A binder for the endoribonuclease YbeY from Nitrosomonas faces a mixed chemical problem. The site offers strand backbone that can take hydrogen bonds, aromatic and aliphatic side chains that favor burial, and histidines and charged groups that need either water or a polar partner. Structures and outcomes here were computed, not measured: each effect came from comparing predicted interfaces.

Target sequence: MSTNKQSDTSSQCELKLAIQFATDSIGVPNEQLFRKWVEAALNKPAEVVIRIVDIQEGEALNHQFRGKDAATNVLTFVYSDDAPLFGDIVLCAPIISGEAKQQGKELAAHYAHLTVHGILHLQGYDHISREDAAIMESLETKIITNLNYPDPYAILVTE

Starting minibinder: QRRTFYLHNLEVLAGRGNIKRARLRLTFPDGREVEFTADVEFNPDSDTVKIFISKEELERLAAQ

The two are predicted to dock like this:
Amino acid sequence: MSTNKQSDTSSQCELKLAIQFATDSIGVPNEQLFRKWVEAALNKPAEVVIRIVDIQEGEALNHQFRGKDAATNVLTFVYSDDAPLFGDIVLCAPIISGEAKQQGKELAAHYAHLTVHGILHLQGYDHISREDAAIMESLETKIITNLNYPDPYAILVTE
Amino acid sequence: QRRTFYLHNLEVLAGRGNIKRARLRLTFPDGREVEFTADVEFNPDSDTVKIFISKEELERLAAQ
């Protein structure tokens, strides 16, 4: 049995990334962590803004663009589907904190998953069909576990 | 300080269904803000919003 020597494909893509901290929430990852997560997920040149917001802005954006009355954890704006990719990822800090607590996840791990999720959307992945969802989730799991976080789709075992 | 792009919807102008004509504001890395009109697709099953604007037009707006 031969050993697979396929090297880790690190991101060599050109990336212009900015992080906008529009929240007073505690535990929001620093810019270096967001950059690490984006680079791990990105396979095309890109310009990306990640904006971390509080509940009022999250609600306003989700209402304006999706007609929903509540904030959502992540909202991705896609401007260009050709390289270099252009997009914004909005993360609603109170929603993310609440979800991490409810799901028993480390807060940084939940931010990492949602950031990777948004970057995959920017690159054209979706989860409309069952097949597409399986592909996207498998890729998310690979990226997140390579970053040394738990599998975001693992079923928690009650003790 | 605004160093990169940030989008918000200022006004939906027209349209039915999941594609609407909207006026939007884009903030660029140097803090410049531009308003533009584009079609916007609201993806019914996901957390994505697609803005129909070409790469060339985005670059032109960024250079203003």

At the start, the binder's D47, V49 and I51 paired backbones with the target strand spanning T76 to V78, while its L7 lay against target F65, F77 and Y79. Each trial altered the template, meaning the best design so far.

## Trial 1: T48I

T48I left the modelled interaction about the same. In the binder's fourth strand, threonine and isoleucine both rested against target H121, so removing the hydroxyl brought no new partner. The change was not kept.

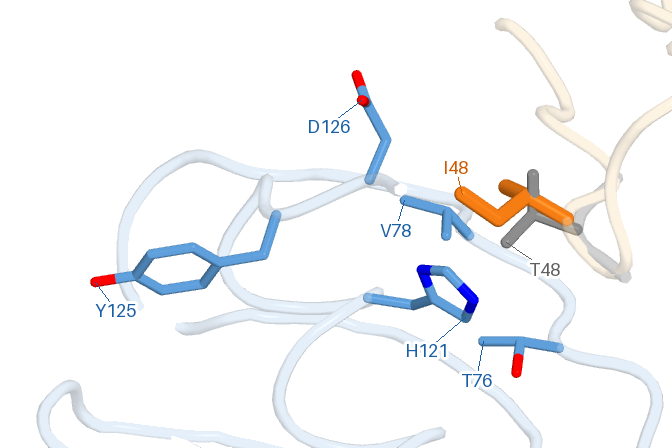
T48I near target T76, V78 and H121, with the old side chain gray, the new one orange and target residues blue. In every panel, a dashed line is a polar contact in that particular model; the description keeps to bonds found in a majority of the models.

## Trial 2: H8S/N9Q

With H8S/N9Q, the modelled interaction got stronger. In the first strand, position 8 stayed marginal, but Q9 settled against target Q64, which the shorter asparagine had only grazed. The backbone at binder R3 and F5 also gained hydrogen bonds to target Q20. Extra reach may have helped, though neither change was tested alone. This became the template.

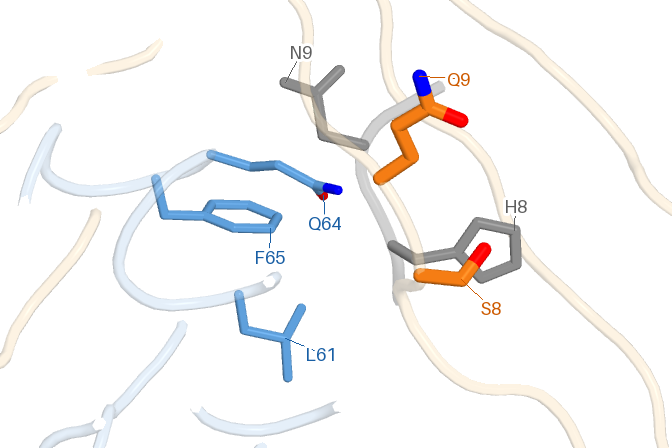
H8S/N9Q beside target L61, Q64 and F65.

## Trial 3: S8T/L10F

S8T/L10F weakened the modelled interaction. Both first-strand replacements kept their predecessors' contacts, with F10 still against target Q64 and F65. Elsewhere, the backbone bonds to target Q20 disappeared, and binder L7 left target Y79. The added bulk may have displaced the strand.

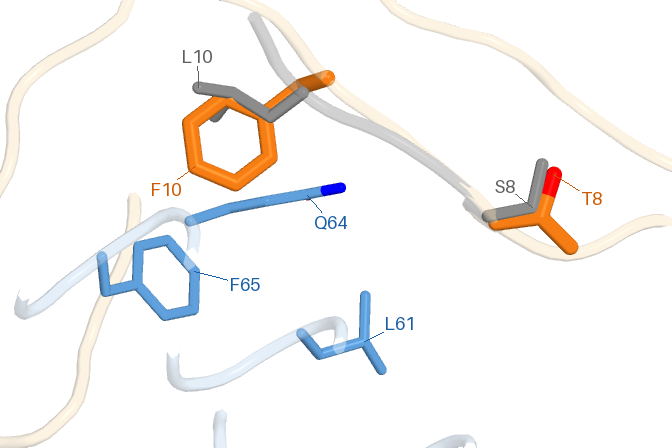
S8T/L10F beside target L61, Q64 and F65.

## Trial 4: K50I

K50I made the modelled interaction much weaker. From the fourth strand, lysine had formed a salt bridge with target D81, whereas isoleucine merely brushed target V78. A charge pair had been traded for almost no burial, which probably explains the loss.

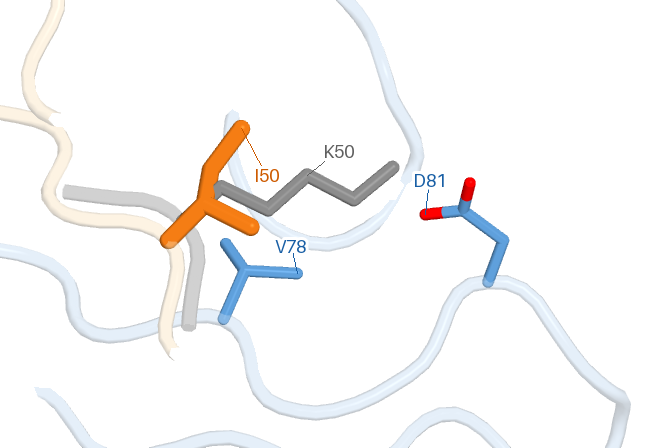
K50I near target V78 and D81.

## Trial 5: F42N/E59P

The modelled interaction weakened with F42N/E59P. The loop residue F42 had lain against target F65 and R66; asparagine retained R66 but swapped ring contact with F65 for a hydrogen bond to its backbone. P59 removed a like charge near target E47, but proline tends to disrupt helices such as this one. Either change could have been responsible.

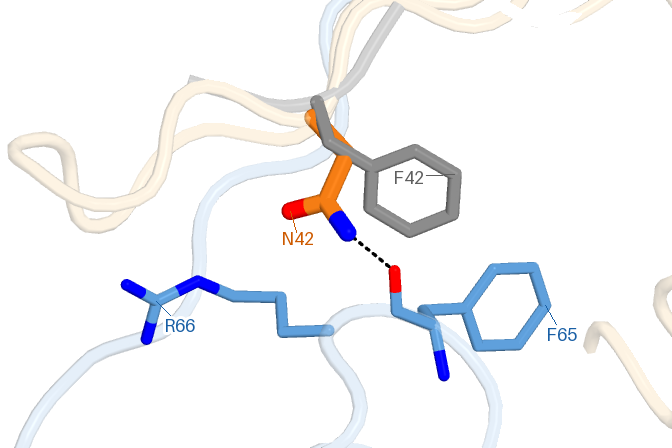
F42N beside target F65 and R66.

## Trial 6: R3Y/D45H

R3Y/D45H gave a weaker modelled interaction. Both positions lay in loops. Y3 leaned on target K16 and E47, giving up arginine's backbone bond to target Q20, while H45, like the aspartate, only skimmed target H127. The larger shift in contacts was at position 3, but the effects could not be separated.

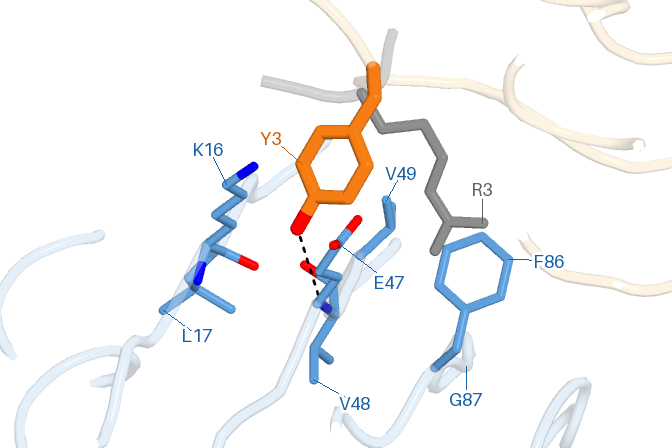
R3Y near target K16, E47, V49 and F86.

## Trial 7: D45K/I51V

After D45K/I51V, the modelled interaction was weaker. K45 remained peripheral to target H127. In the fourth strand, V51 preserved the backbone pairing and contact with target Y79 but, a carbon shorter, no longer reached target F77. That gap was a plausible cause, although the charge reversal may also have mattered.

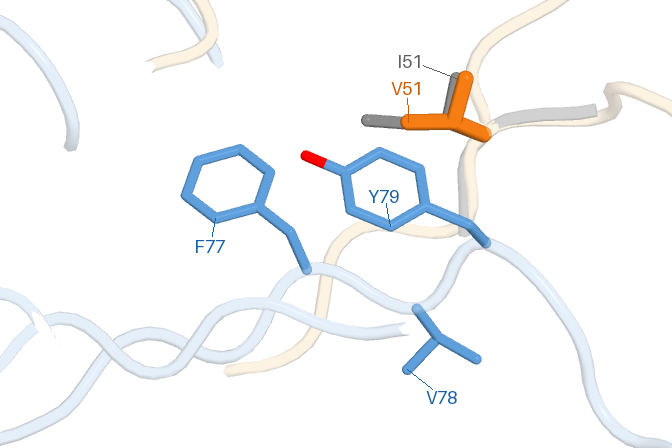
I51V beside target F77, V78 and Y79.

## Trial 8: Y6E

Y6E weakened the modelled interaction sharply. The first-strand tyrosine had rested against target R51, and glutamate formed a salt bridge there instead. Meanwhile binder L10 lost target F65, and binder I51 lost target F77. The new charge pair apparently could not repay the loss of the ring and that nonpolar packing.

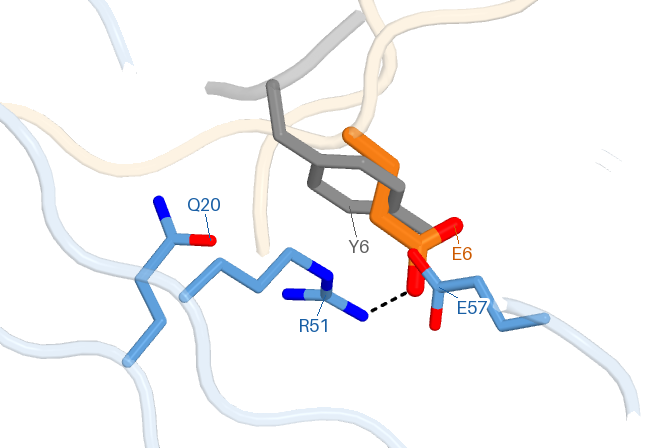
Y6E near target Q20, R51 and E57.

## Trial 9: L7W

A weaker modelled interaction followed L7W. Leucine had nestled among target F65, F77 and Y79. Tryptophan added a hydrogen bond to Y79 but lost F65, and binder I51 lost F77, suggesting that the large ring crowded a shared patch.

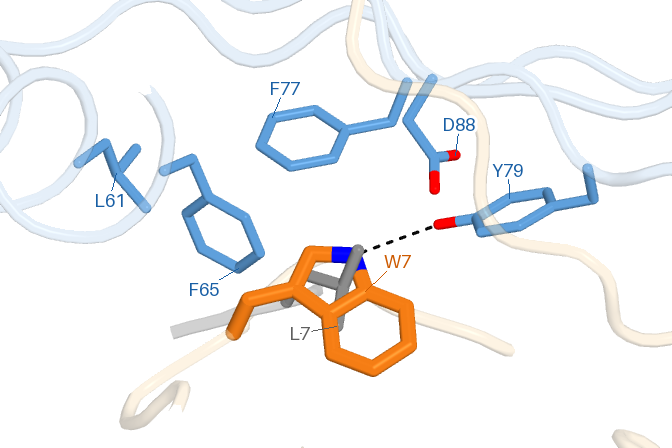
L7W among target F65, F77 and Y79.

## Trial 10: Y6M/L10R

Y6M/L10R left the modelled interaction weaker. M6 extended beyond target R51 to F77, D88 and V90, but R10 had no lasting contact where leucine had engaged target Q64 and F65. The backbone bonds to target Q20 also vanished. These losses may have masked any benefit from methionine.

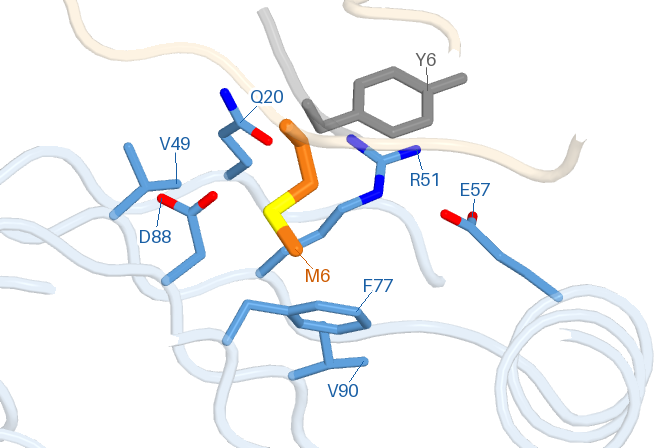
Y6M near target R51, F77, D88 and V90.

## Trial 11: L7R/S8P

The modelled interaction became far weaker with L7R/S8P. R7 abandoned the aromatic patch, forming a salt bridge with target E57 but approaching the like charge of target R51. P8 moved against target F65 and F77, yet proline lacks the amide hydrogen used in strand pairing. Both changes could have disturbed the first strand, and the bonds to target Q20 were lost.

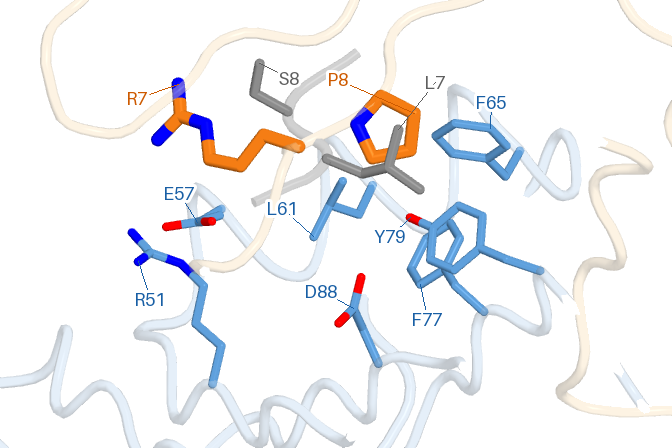
L7R/S8P near target R51, E57, F65 and F77.

## Trial 12: K20Y/T48I

K20Y/T48I strengthened the modelled interaction. Position 20, in the second strand, made no persistent target contact before or after. I48 replaced threonine's hydrogen bond to target H121 in this template with packing, and binder D47 gained a bond to target H127. T48I alone had been neutral on the starting design, and the contacts did not settle which change helped. Both entered the template.

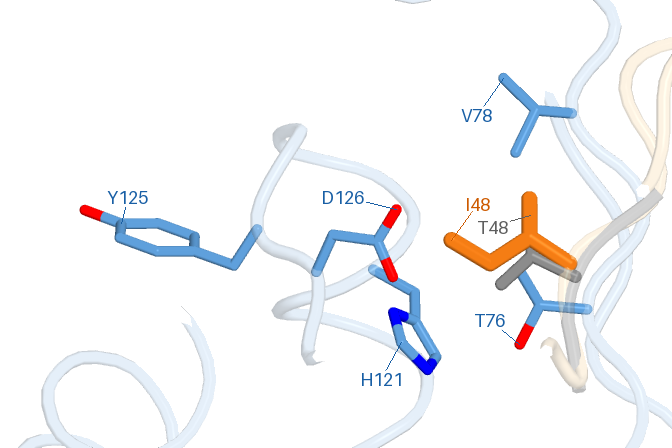
T48I near target T76, V78 and H121.

## Trial 13: F5E/I51L

With F5E/I51L, the modelled interaction was much weaker. In the opening loop, F5's backbone had bonded to target Q20; glutamate lost that bond and scarcely met target R51. L51 kept isoleucine's contacts, but the binder shifted, and its R3 lost target V49, F86 and G87. The contacts pointed toward the loop without clearing I51L.

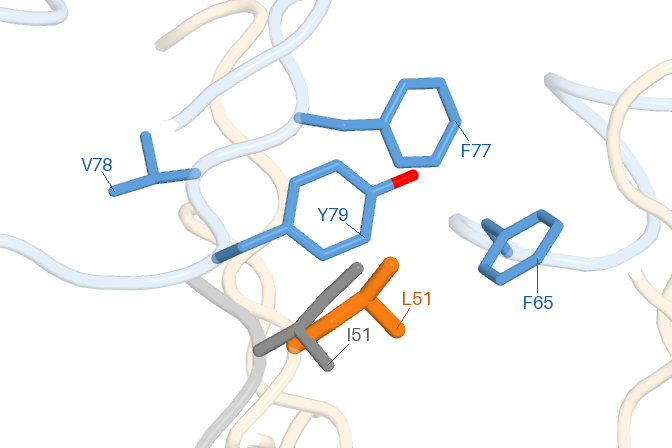
I51L beside target F65, F77, V78 and Y79.

## Trial 14: R3L

R3L greatly weakened the modelled interaction. In this template, arginine lay along target V49 and F86, hydrogen-bonded to the G87 backbone and formed a salt bridge with D88. Leucine only grazed target K16 and E47. The position seemed to need a long chain with a positive tip, which tyrosine had also lacked.

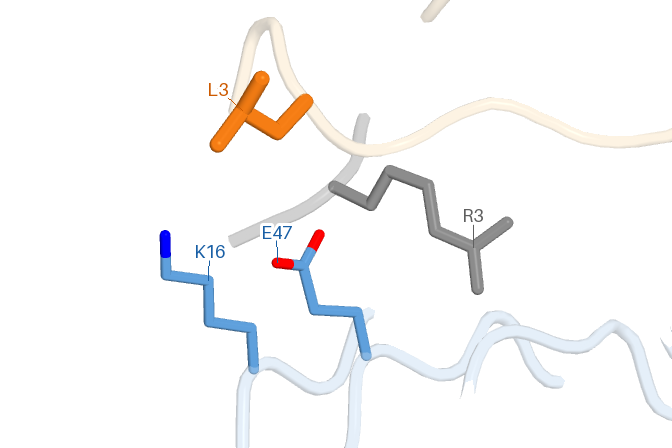
R3L near target K16 and E47, with the old binder laid onto the new pose.

## Trial 15: K55R

K55R made no appreciable difference to the modelled interaction. From the helix, both residues formed a salt bridge with target E47 and touched target F86. Arginine added a hydrogen bond to the target's P84 backbone, but the shared features apparently mattered more. Lysine stayed.

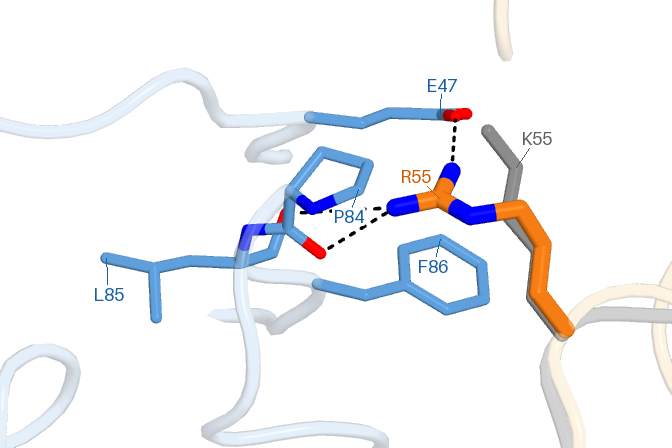
K55R near target E47, P84 and F86.

## Trial 16: I48L

The modelled interaction grew stronger with I48L. Isoleucine had contacted only target H121, while leucine also reached T76 and V78. Nearby, binder S46 gained a hydrogen bond to target D126, and binder D47 met target V74. Branching farther from the backbone probably fitted this space better. L48 joined the template.

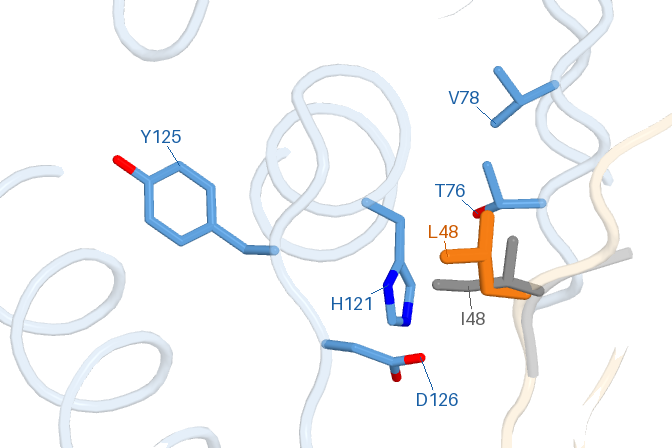
I48L among target T76, V78 and H121.

## Trial 17: I51K

I51K made the modelled interaction far weaker. Isoleucine had covered target F77 and Y79 while pairing backbones with V78. No reliable pose emerged for the variant, so its contacts were unknown; the cost of burying a charge against those rings was a likely reason.

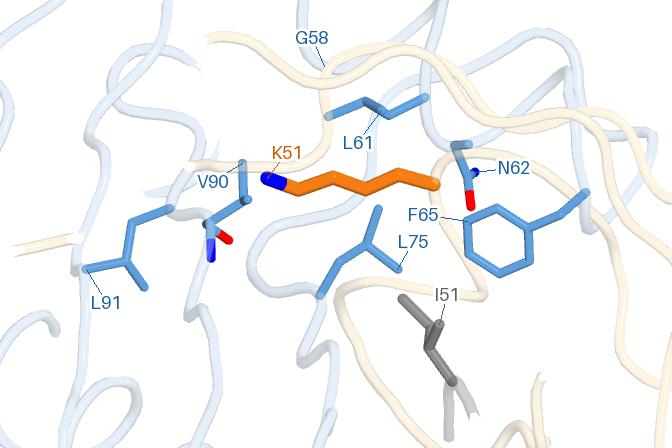
I51K, with the variant laid onto the earlier design's pose, near target L61, F65 and L75.

## Trial 18: Q9Y/L48T

Q9Y/L48T produced a weaker modelled interaction. Y9 left target Q64 and only brushed target L61. T48 hydrogen-bonded to target H121 but surrendered T76 and V78, and binder S46 lost target D126. Both changes removed contacts gained earlier, so neither could be singled out.

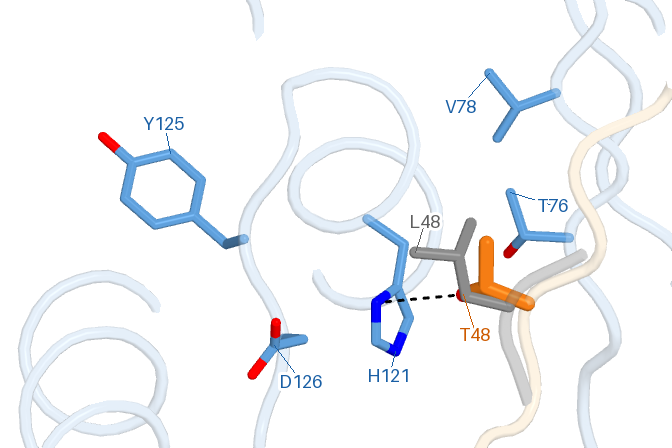
L48T near target T76, V78 and H121.

## What the target wants

The best design came from trial 16 and carried H8S/N9Q/K20Y/T48L. Its modelled interaction was much stronger than that of the start, and its interface was predicted with confidence.

Final sequence: QRRTFYLSQLEVLAGRGNIYRARLRLTFPDGREVEFTADVEFNPDSDLVKIFISKEELERLAAQ

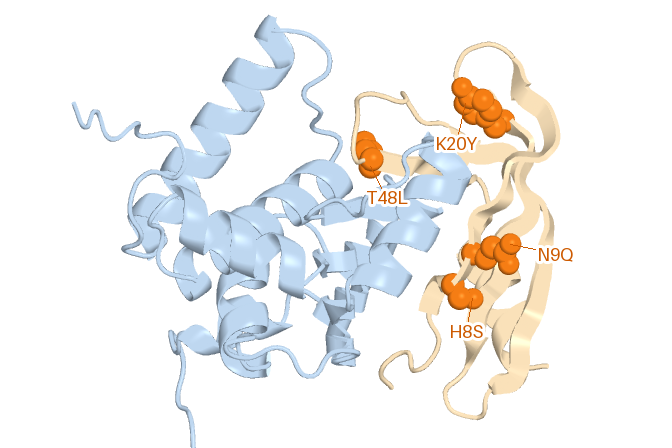
The final complex, with the target pale blue, the binder pale orange and side chains that differ from the start as orange spheres.

The predictions favored a paired strand surrounded by well-fitted nonpolar side chains. Binder D47, V49 and I51 held the target backbone, with D47 also bonding to target H117, H121 and H127, although positions 47 and 49 were never varied. Leucine suited binder position 48, and medium-sized aliphatic residues at 7, 10 and 51 suited the target's aromatic patch of F65, F77 and Y79.

Around that core, the models favored binder arginine at 3 for target D88, lysine at 50 for target D81, and tyrosine at 6 against target R51. Either lysine or arginine served at 55, while support for binder Q9 and F42 came only from paired changes. The predictions argued against charges or oversized rings on the aromatic patch, and against giving up close packing for a new salt bridge.